# An antibody Fv against protease inhibitor SIL-V1/SIL-V4

An arginine stood out at the binding site on protease inhibitor SIL-V1/SIL-V4 from Streptomyces netropsis. Set in a loop, it offered a positive charge, a long side chain for packing and a backbone open to hydrogen bonding. All structures and binding outcomes described here were computed, and none came from an assay.

Target sequence: SLFAPSALVLTVGEGESAADSGVQRAVTLTCTPKASGTHPAARAACDQLRAVDGDFKALVTTKSDRVCTKEYRPIVITAEGVWDGHRVSYEHKFANPCMASDGKGVVFEF

Starting Fv: VH: EVQLVQSGAEVKKPGASVKVSCKASGYTFTLSFIHWVRQAPGQGLEWIGYILPLIDFPTYRRKFQGRVTMTADTSTSTVYMELSSLRSEDTAVYYCARSLLTSLGIDYWGQGTLVTVSS VL: DVQVTQSPSSLSASVGDRVTITCRSSQSLEYSKGKNGLSWYLHKPGKAPQLLIYEASNRASGVPDRFSGSGSGTDFTLTISSLQPEDFATYYCQQDVKDPWTFGQGTKVEIK

Backbone model:
């Protein structure tokens, strides 16, 4: 083919880590050759990922001008699969759902 | 249970093509890669490429580009590999095998299909 | 392409021996913090390959605990703590970090 696949399984759940969390939601997202999968906004999610060339660390923000409580109810997001033919495994923990909603972007909005 | 069942052995002449099928069952076909790996007599394992059946999207090792075509039929949970312009060095056992999209190794293998290329 | 190279190419051993096979990669196989995309397979003539170890150190389902994997980055080891008669076979390492996926050349373990 002319290019390598970009296909991911994305999850959101409550807990301290991917290993210790209960997965609440999961979707598939394919961005190469085209945006598809069970993600409700696959085109927008793929556009966001393409803008950072699949670098989830660059995509996820820990800063916000939203006022969130300091409640500790951790949310873990994960991405597993391939991006441009390279194996990807990403995990990030937010302190609570408020912080997660501001920091996770369209990619993890499902 | 997970199973990959391949089509039977083939004998071909140089210059011909061969098409091997691989029928999967016992898991969600679209959430995995199907790999093709071969072993020629006296040689090690050689990765040919893989296909992501969800989008019928193959990727081939450069050595085989131009001679190999992989396709997936999700309605029958079957992957096909076609190798053209056969030569005697293509004589090998060809395996289809699965890996999950979520990064396990190649955990389930078909029984193998012997392709013999001789004049 | 990422090359993986095994050592030794073959060895002779007796039942009960401890066997060590190494795999060296031309590039780091750490694709995520603490995760290394290196698998080990057992292959006997006439049989399909069998996954033994994935992600460098995790035993696949049903694999006896005499098989263990270790290593990270570019250097990996498969150890068989006490060789059994069914363990005489050819062993392959394989990386799954970057296309194309590549196998080592194999290590044949023969009865002494």
């Amino acid at each position: 083919s002319l290019f390598a696949p970009s296909a991911l399984v994305l999850t959101v759940g409550e807990g301290e880590s991917a290993a210790d969390s209960g997965v609440q939601r999961a979707v598939t997202l394919t961005c190469t050759p085209k945006a598809s999968g069970t993600h409700p906004a696959a085109r927008a999610a793929c556009d966001q990922l393409r803008a950072v060339d699949g670098d989830f660390k660059a995509l996820v923000t820990t800063k916000s001008d939203r006022v969130c409580t300091k409640e500790y109810r951790p949310i873990v997001i994960t991405a597993e699969g391939v991006w441009d033919g390279h194996r990807v495994s990403y995990e990030h923990k937010f302190a609570n759902p408020c912080m997660a909603s501001d920091g996770k972007g369209v990619v993890f909005e499902f | 249970e997970v199973q990959l069942v391949q089509s039977g052995a083939e004998v071909k002449k140089p210059g011909a093509s061969v098409k091997v099928s691989c029928k999967a069952s016992g898991y969600t076909f679209t959430l995995s890669f199907i790999h093709w790996v071969r072993q020629a007599p006296g040689q090690g394992l050689e990765w040919i490429g893989y296909i992501l059946p969800l989008i019928d999207f193959p990727t081939y090792r450069r050595k085989f580009q131009g001679r190999v075509t992989m396709t997936a039929d999700t309605s029958t949970s079957t992957v096909y590999m076609e190798l053209s312009s056969l030569r005697s060095e293509d004589t090998a056992v060809y395996y289809c095998a699965r890996s999950l999209l979520t990064s396990l190794g190649i955990d389930y293998w078909g029984q193998g299909t012997l392709v013999t290329v001789s004049s | 392409d990422v090359q993986v190279t095994q050592s030794p190419s073959s060895l002779s051993a007796s039942v009960g021996d401890r066997v060590t096979i190494t795999c060296r990669s031309s590039q780091s196989l750490e694709y995520s913090k603490g995760k290394n995309g290196l698998s080990w397979y057992l292959h006997k003539p006439g049989k399909a390959p069998q996954l033994l170890i994935y992600e460098a150190s995790n035993r696949a389902s049903g694999v006896p605990d005499r098989f263990s994997g270790s290593g990270s980055g570019t250097d990996f080891t498969l150890t068989i703590s006490s060789l059994q008669p069914e363990d005489f076979a050819t062993y392959y390492c394989q990386q799954d970090v970057k296309d194309p996926w590549t196998f080592g050349q194999g290590t044949k373990v023969e009865i002494k």

H: and L: mark the binder's heavy and light chains, and target residues have no prefix. Numbering is sequential along each chain.

At the start, L:Y31 lay against that arginine, R87, while the backbones of H:S103 and L:V97 hydrogen-bonded to it. H:F57 covered S1, F3, P5 and P33, and H:L101 rested on the A7–V9 strand.

## Round 1: H:T59H, L:Y31Q, L:D96Q

Put simply, H:T59H, L:Y31Q and L:D96Q probably made the modelled binder stick less tightly. In CDR-L1, glutamine exchanged the tyrosine's packing along R87, V88 and S89 for a hydrogen bond to the R87 backbone. H:H59 settled against A4 and P5, but its CDR-H2 neighbours lost contact with F3, T30 and P33. L:Q96, like the aspartate, only grazed R87. Lost packing may have outweighed the gains, and the starting design remained the parent sequence.

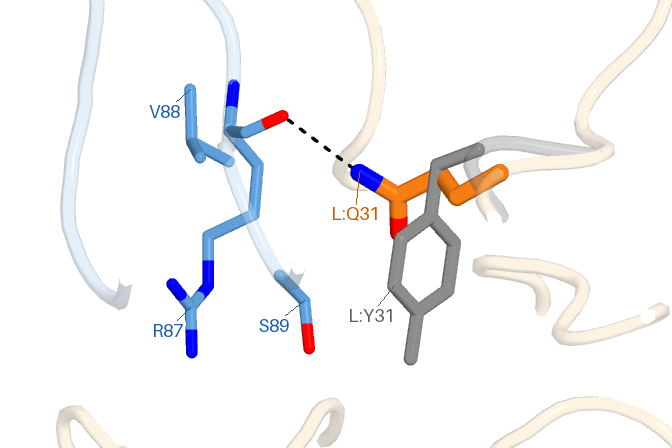
L:Y31Q beside R87, V88 and S89, with the old binder laid onto the new pose, the old side chain gray, the new one orange and target residues blue. In every panel, a dashed line is a polar contact in that particular model; the discussion ignores those that don't recur across predictions.

## Round 2: H:S103N, L:Y31F

Grafting H:S103N and L:Y31F onto the parent sequence greatly improved its predicted grip. Phenylalanine kept a ring against R87 and S89, and L:E55 came into contact with R87. In CDR-H3, asparagine lost the serine's backbone hydrogen bond to R87. A less polar ring may have suited this surface, although the contacts did not explain so large a gain. Both changes were kept.

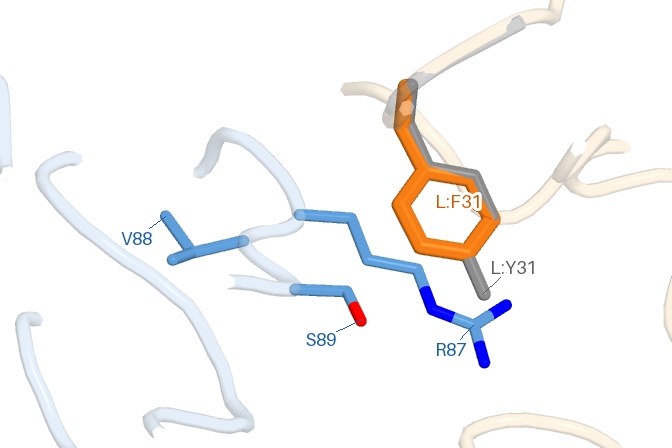
L:Y31F beside R87, V88 and S89.

## Round 3: H:L104F, L:F31Y, L:D99V

H:L104F, L:F31Y and L:D99V sent predicted binding sharply down from the parent sequence. H:F104 reached beyond R87 to G81 and V82, the restored tyrosine hydrogen-bonded to R87, and L:V99 added packing on P5 and G85. However, H:F33 lost P5 and V82, and H:Y50 lost P5. The new hydrophobic side chains may have displaced better-fitting ones. The changes were dropped.

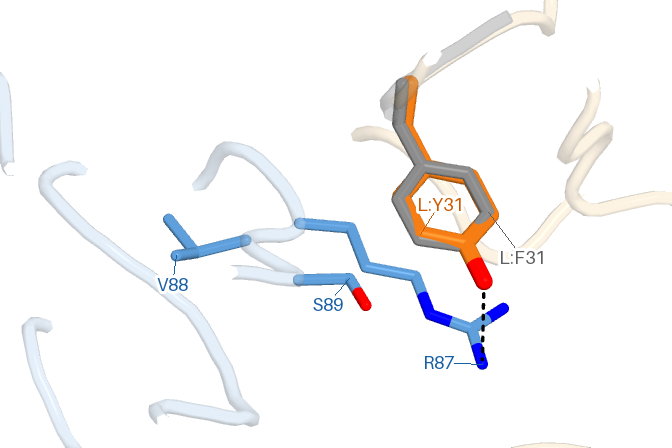
L:F31Y with R87, V88 and S89.

## Round 4: H:L104D, L:F31I

Prediction placed H:L104D with L:F31I far below the parent sequence, and neither was kept. Both original residues had rested against R87, but the variant could not be positioned reliably. Losing the leucine's nonpolar surface and the flat ring around the arginine was one possible cause.

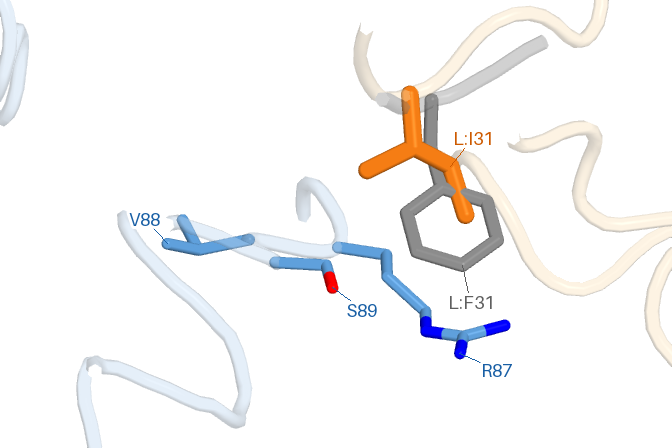
L:F31I with R87, V88 and S89.

## Round 5: H:L31S, L:S32H, L:D99Y

With H:L31S, L:S32H and L:D99Y, computed binding came out much weaker than for the parent sequence. H:S31 still only brushed T28, L:H32 preserved the serine's contacts with S89, and L:Y99 kept the backbone bond to G85 while adding packing there. Nearby, L:K35 lost its hydrogen bond to S89 and L:E55 its packing on R87, suggesting that the bulkier residues disturbed the light chain's fit. The parent sequence stood.

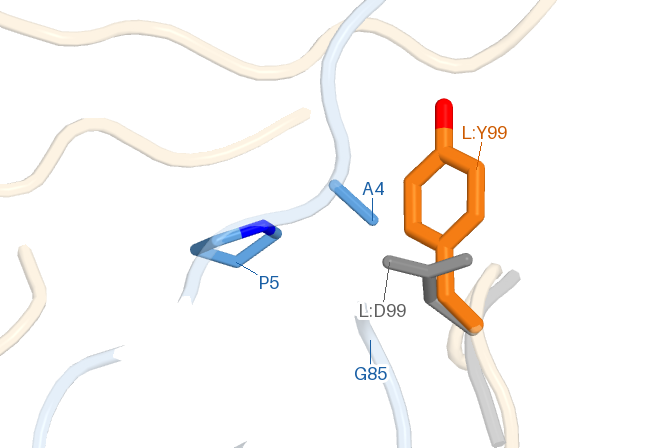
L:D99Y near A4, P5 and G85.

## Round 6: H:T102I

H:T102I alone was predicted to make the binder stick far less tightly. This CDR-H3 threonine had lain against V9 and E80, and isoleucine replaced its hydroxyl with extra hydrocarbon. No dependable pose emerged to explain the loss, and the change was set aside.

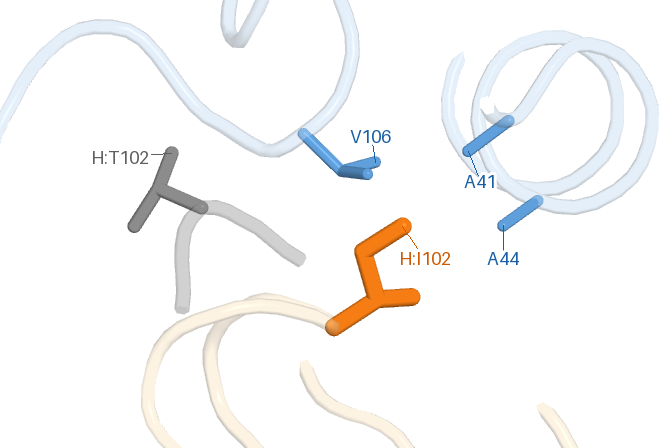
H:T102I with A41, A44 and V106, the old binder laid onto the new pose.

## Round 7: H:F57Y, H:L100A, L:W101Y

Adding H:F57Y, H:L100A and L:W101Y to the parent sequence improved its modelled grip. In CDR-H2, tyrosine retained the ring's packing on F3, P5, T32 and P33 and added hydrogen bonds to S1 and the F3 backbone. In CDR-L3, L:Y101 bonded to the G85 backbone, whereas tryptophan had made no lasting contact. Neither H:L100 nor H:A100 steadily touched the target. Either tyrosine may have helped by satisfying exposed polar groups in the target's loops. All three changes were carried forward.

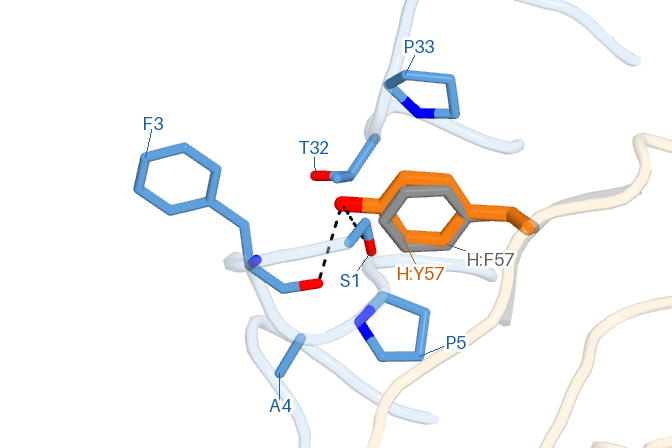
H:F57Y among S1, F3, P5, T32 and P33.

## Round 8: H:N103H, L:S32N, L:K98N

H:N103H, L:S32N and L:K98N took expected binding far down from the parent sequence. H:N103 had by then formed a hydrogen bond to R87, which histidine lost. L:N32 maintained the S89 contacts, and L:N98 added a hydrogen bond to H86. CDR-H3 also lost packing on A7 and V9, so a poorer seating of that loop may have been responsible. None was kept.

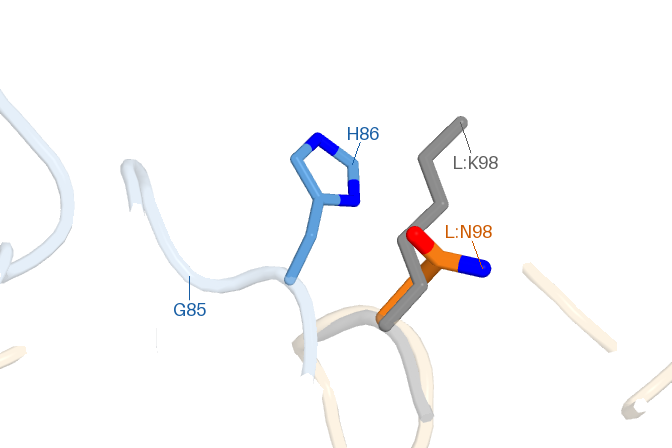
L:K98N beside G85 and H86.

## Round 9: H:T102I, H:G105E, L:G34N

Modelling placed H:T102I, H:G105E and L:G34N slightly above the parent sequence. H:E105 formed a salt bridge with R87 where glycine had made no steady contact, although the L:K35 bridge to E80 was lost. H:I102 lay against V9 and E80 as threonine had, and L:N34 stayed off the interface. The new charge pair, or the changes from round 7, may have accommodated the isoleucine that fared badly in round 6. All three were kept.

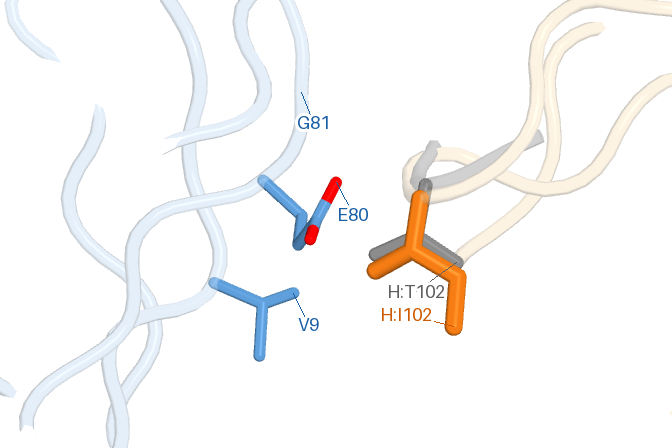
H:T102I beside V9, E80 and G81.

## Round 10: H:F33M, L:V97K, L:D99M

With H:F33M, L:V97K and L:D99M, predicted binding came out far weaker than for the parent sequence. In CDR-H1, methionine held V82 but lost P5, which L:M99 now touched. The CDR-L3 backbone bonds to R87 and G85 survived, while H:Y57 lost packing on S1, P5 and T32. As in round 3, disturbing the aromatic rings around P5 appeared costly. The changes were discarded.

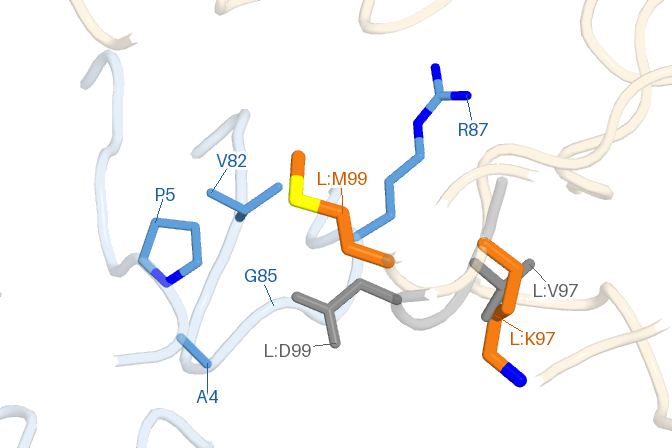
L:D99M and L:V97K with A4, P5, V82, G85 and R87.

## Round 11: H:L52R, H:Y57V, H:L104D

Put simply, H:L52R, H:Y57V and H:L104D made the modelled binder stick much less tightly. H:L52 had only skimmed A7, but H:Y57 had covered the patch around P5, and H:L104 had rested on V82 and R87. Without a trustworthy new pose, loss of that packing remained only a plausible explanation. The parent sequence was retained.

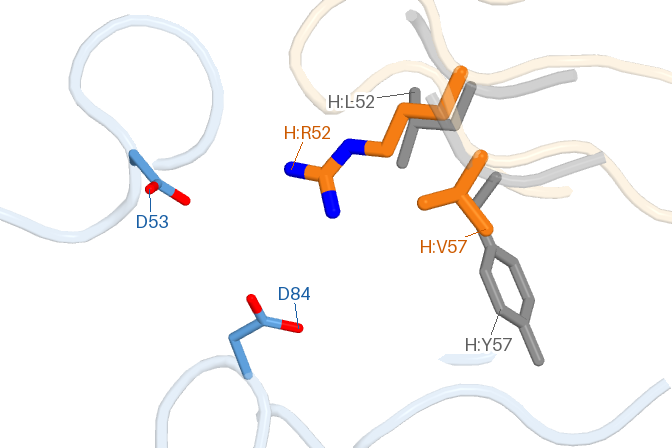
H:Y57V and H:L52R with D53 and D84, the old binder laid onto the new pose.

## Round 12: H:P53L

Grafting H:P53L onto the parent sequence slightly improved its computed grip. Neither residue made steady contact with the target. Neighbouring H:L54 gained packing on T28, while H:F33 lost P5 and H:Y57 lost T32. Removing proline's backbone constraint may have let CDR-H2 settle differently, though the contacts gave no clear explanation. The change was kept.

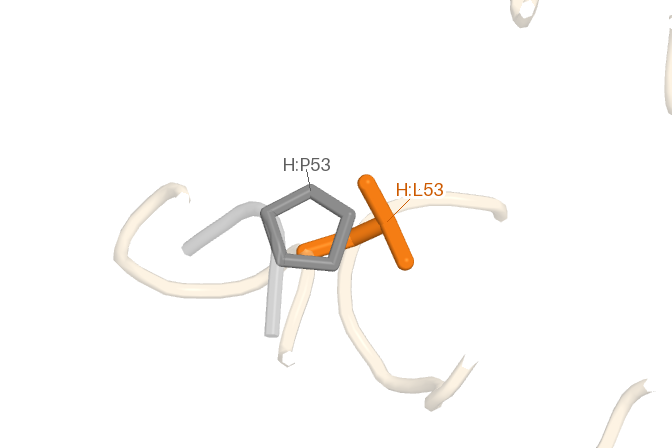
H:P53L, with no target residue close enough to be drawn.

## Round 13: H:I55T, H:L101Y, L:E55Y

H:I55T, H:L101Y and L:E55Y brought predicted binding steeply down from the parent sequence. H:Y101 kept A7 and V9, reached T28 and hydrogen-bonded to T30. However, the smaller H:T55 lost P33, and L:Y55 replaced a salt bridge to R87 with a hydrogen bond and packing. The added contacts apparently could not repay the lost charge pairing and nonpolar fit. None was carried forward.

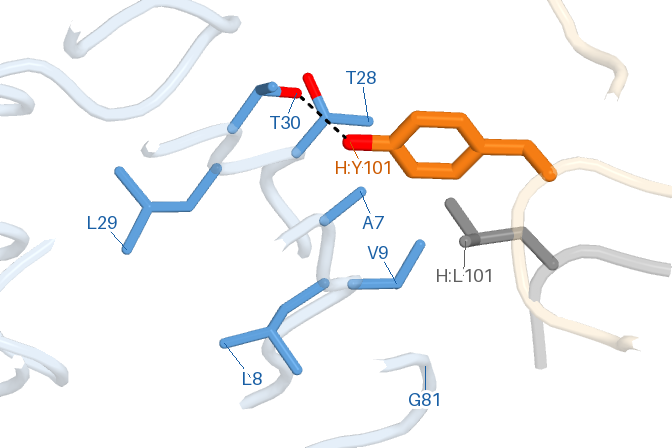
H:L101Y among A7, V9, T28 and T30.

## Round 14: H:Y57N

Prediction placed H:Y57N far below the parent sequence. Asparagine still touched F3 and bonded to its backbone, but gave up S1, P5 and P33. H:Y50 and H:I55 also lost their hold on those prolines. This single change suggested that the hydrogen bond could not substitute for the ring's broad surface, and it was dropped.

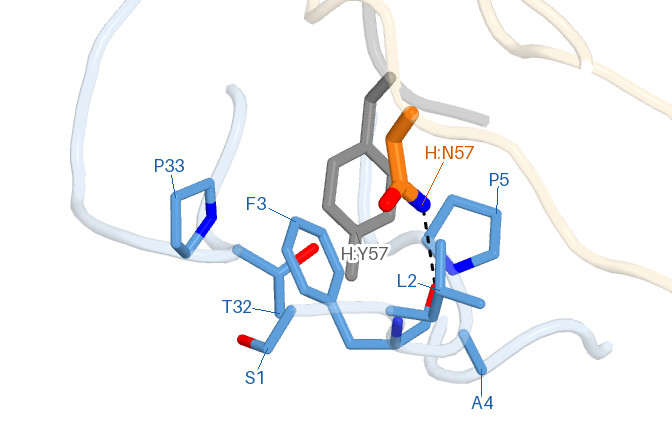
H:Y57N among S1, F3, P5 and P33.

## The final design and what the target favored

The best design came from round 12 and was predicted to bind far better than the start, with a confidently modelled interface. It carried H:P53L, H:F57Y, H:L100A, H:T102I, H:S103N, H:G105E, L:Y31F, L:G34N and L:W101Y.

Final Fv: VH: EVQLVQSGAEVKKPGASVKVSCKASGYTFTLSFIHWVRQAPGQGLEWIGYILLLIDYPTYRRKFQGRVTMTADTSTSTVYMELSSLRSEDTAVYYCARSALINLEIDYWGQGTLVTVSS VL: DVQVTQSPSSLSASVGDRVTITCRSSQSLEFSKNKNGLSWYLHKPGKAPQLLIYEASNRASGVPDRFSGSGSGTDFTLTISSLQPEDFATYYCQQDVKDPYTFGQGTKVEIK

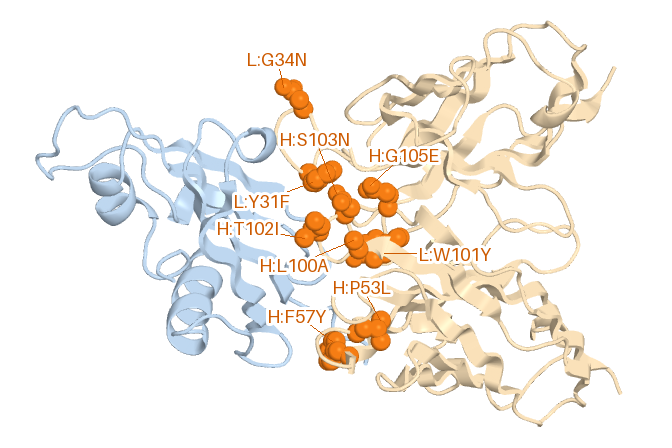
The final complex, with the target pale blue, the binder pale orange and side chains that differ from the start as orange spheres.

The predictions favored surrounding R87 with both nonpolar surface and negative charge: L:F31 and H:L104 for packing, and H:E105, L:E55 and L:D96 for salt bridges. Beside these, L:V97, L:D99, L:Y101 and L:S32 hydrogen-bonded to the target backbone between G85 and S89. The F3, P5 and P33 patch favored an aromatic ring, H:Y57, supported by H:Y50 and H:I55. Aliphatic H:L101 suited A7 and V9, and H:F33 covered V82.

The clearest thing to avoid was losing the ring of H:Y57. Variants that replaced L:F31, H:L104 or L:D99 were also consistently predicted to bind worse, though always alongside other changes. New contacts that came at the expense of aromatic packing around P5 or the partners of R87 were usually disfavored.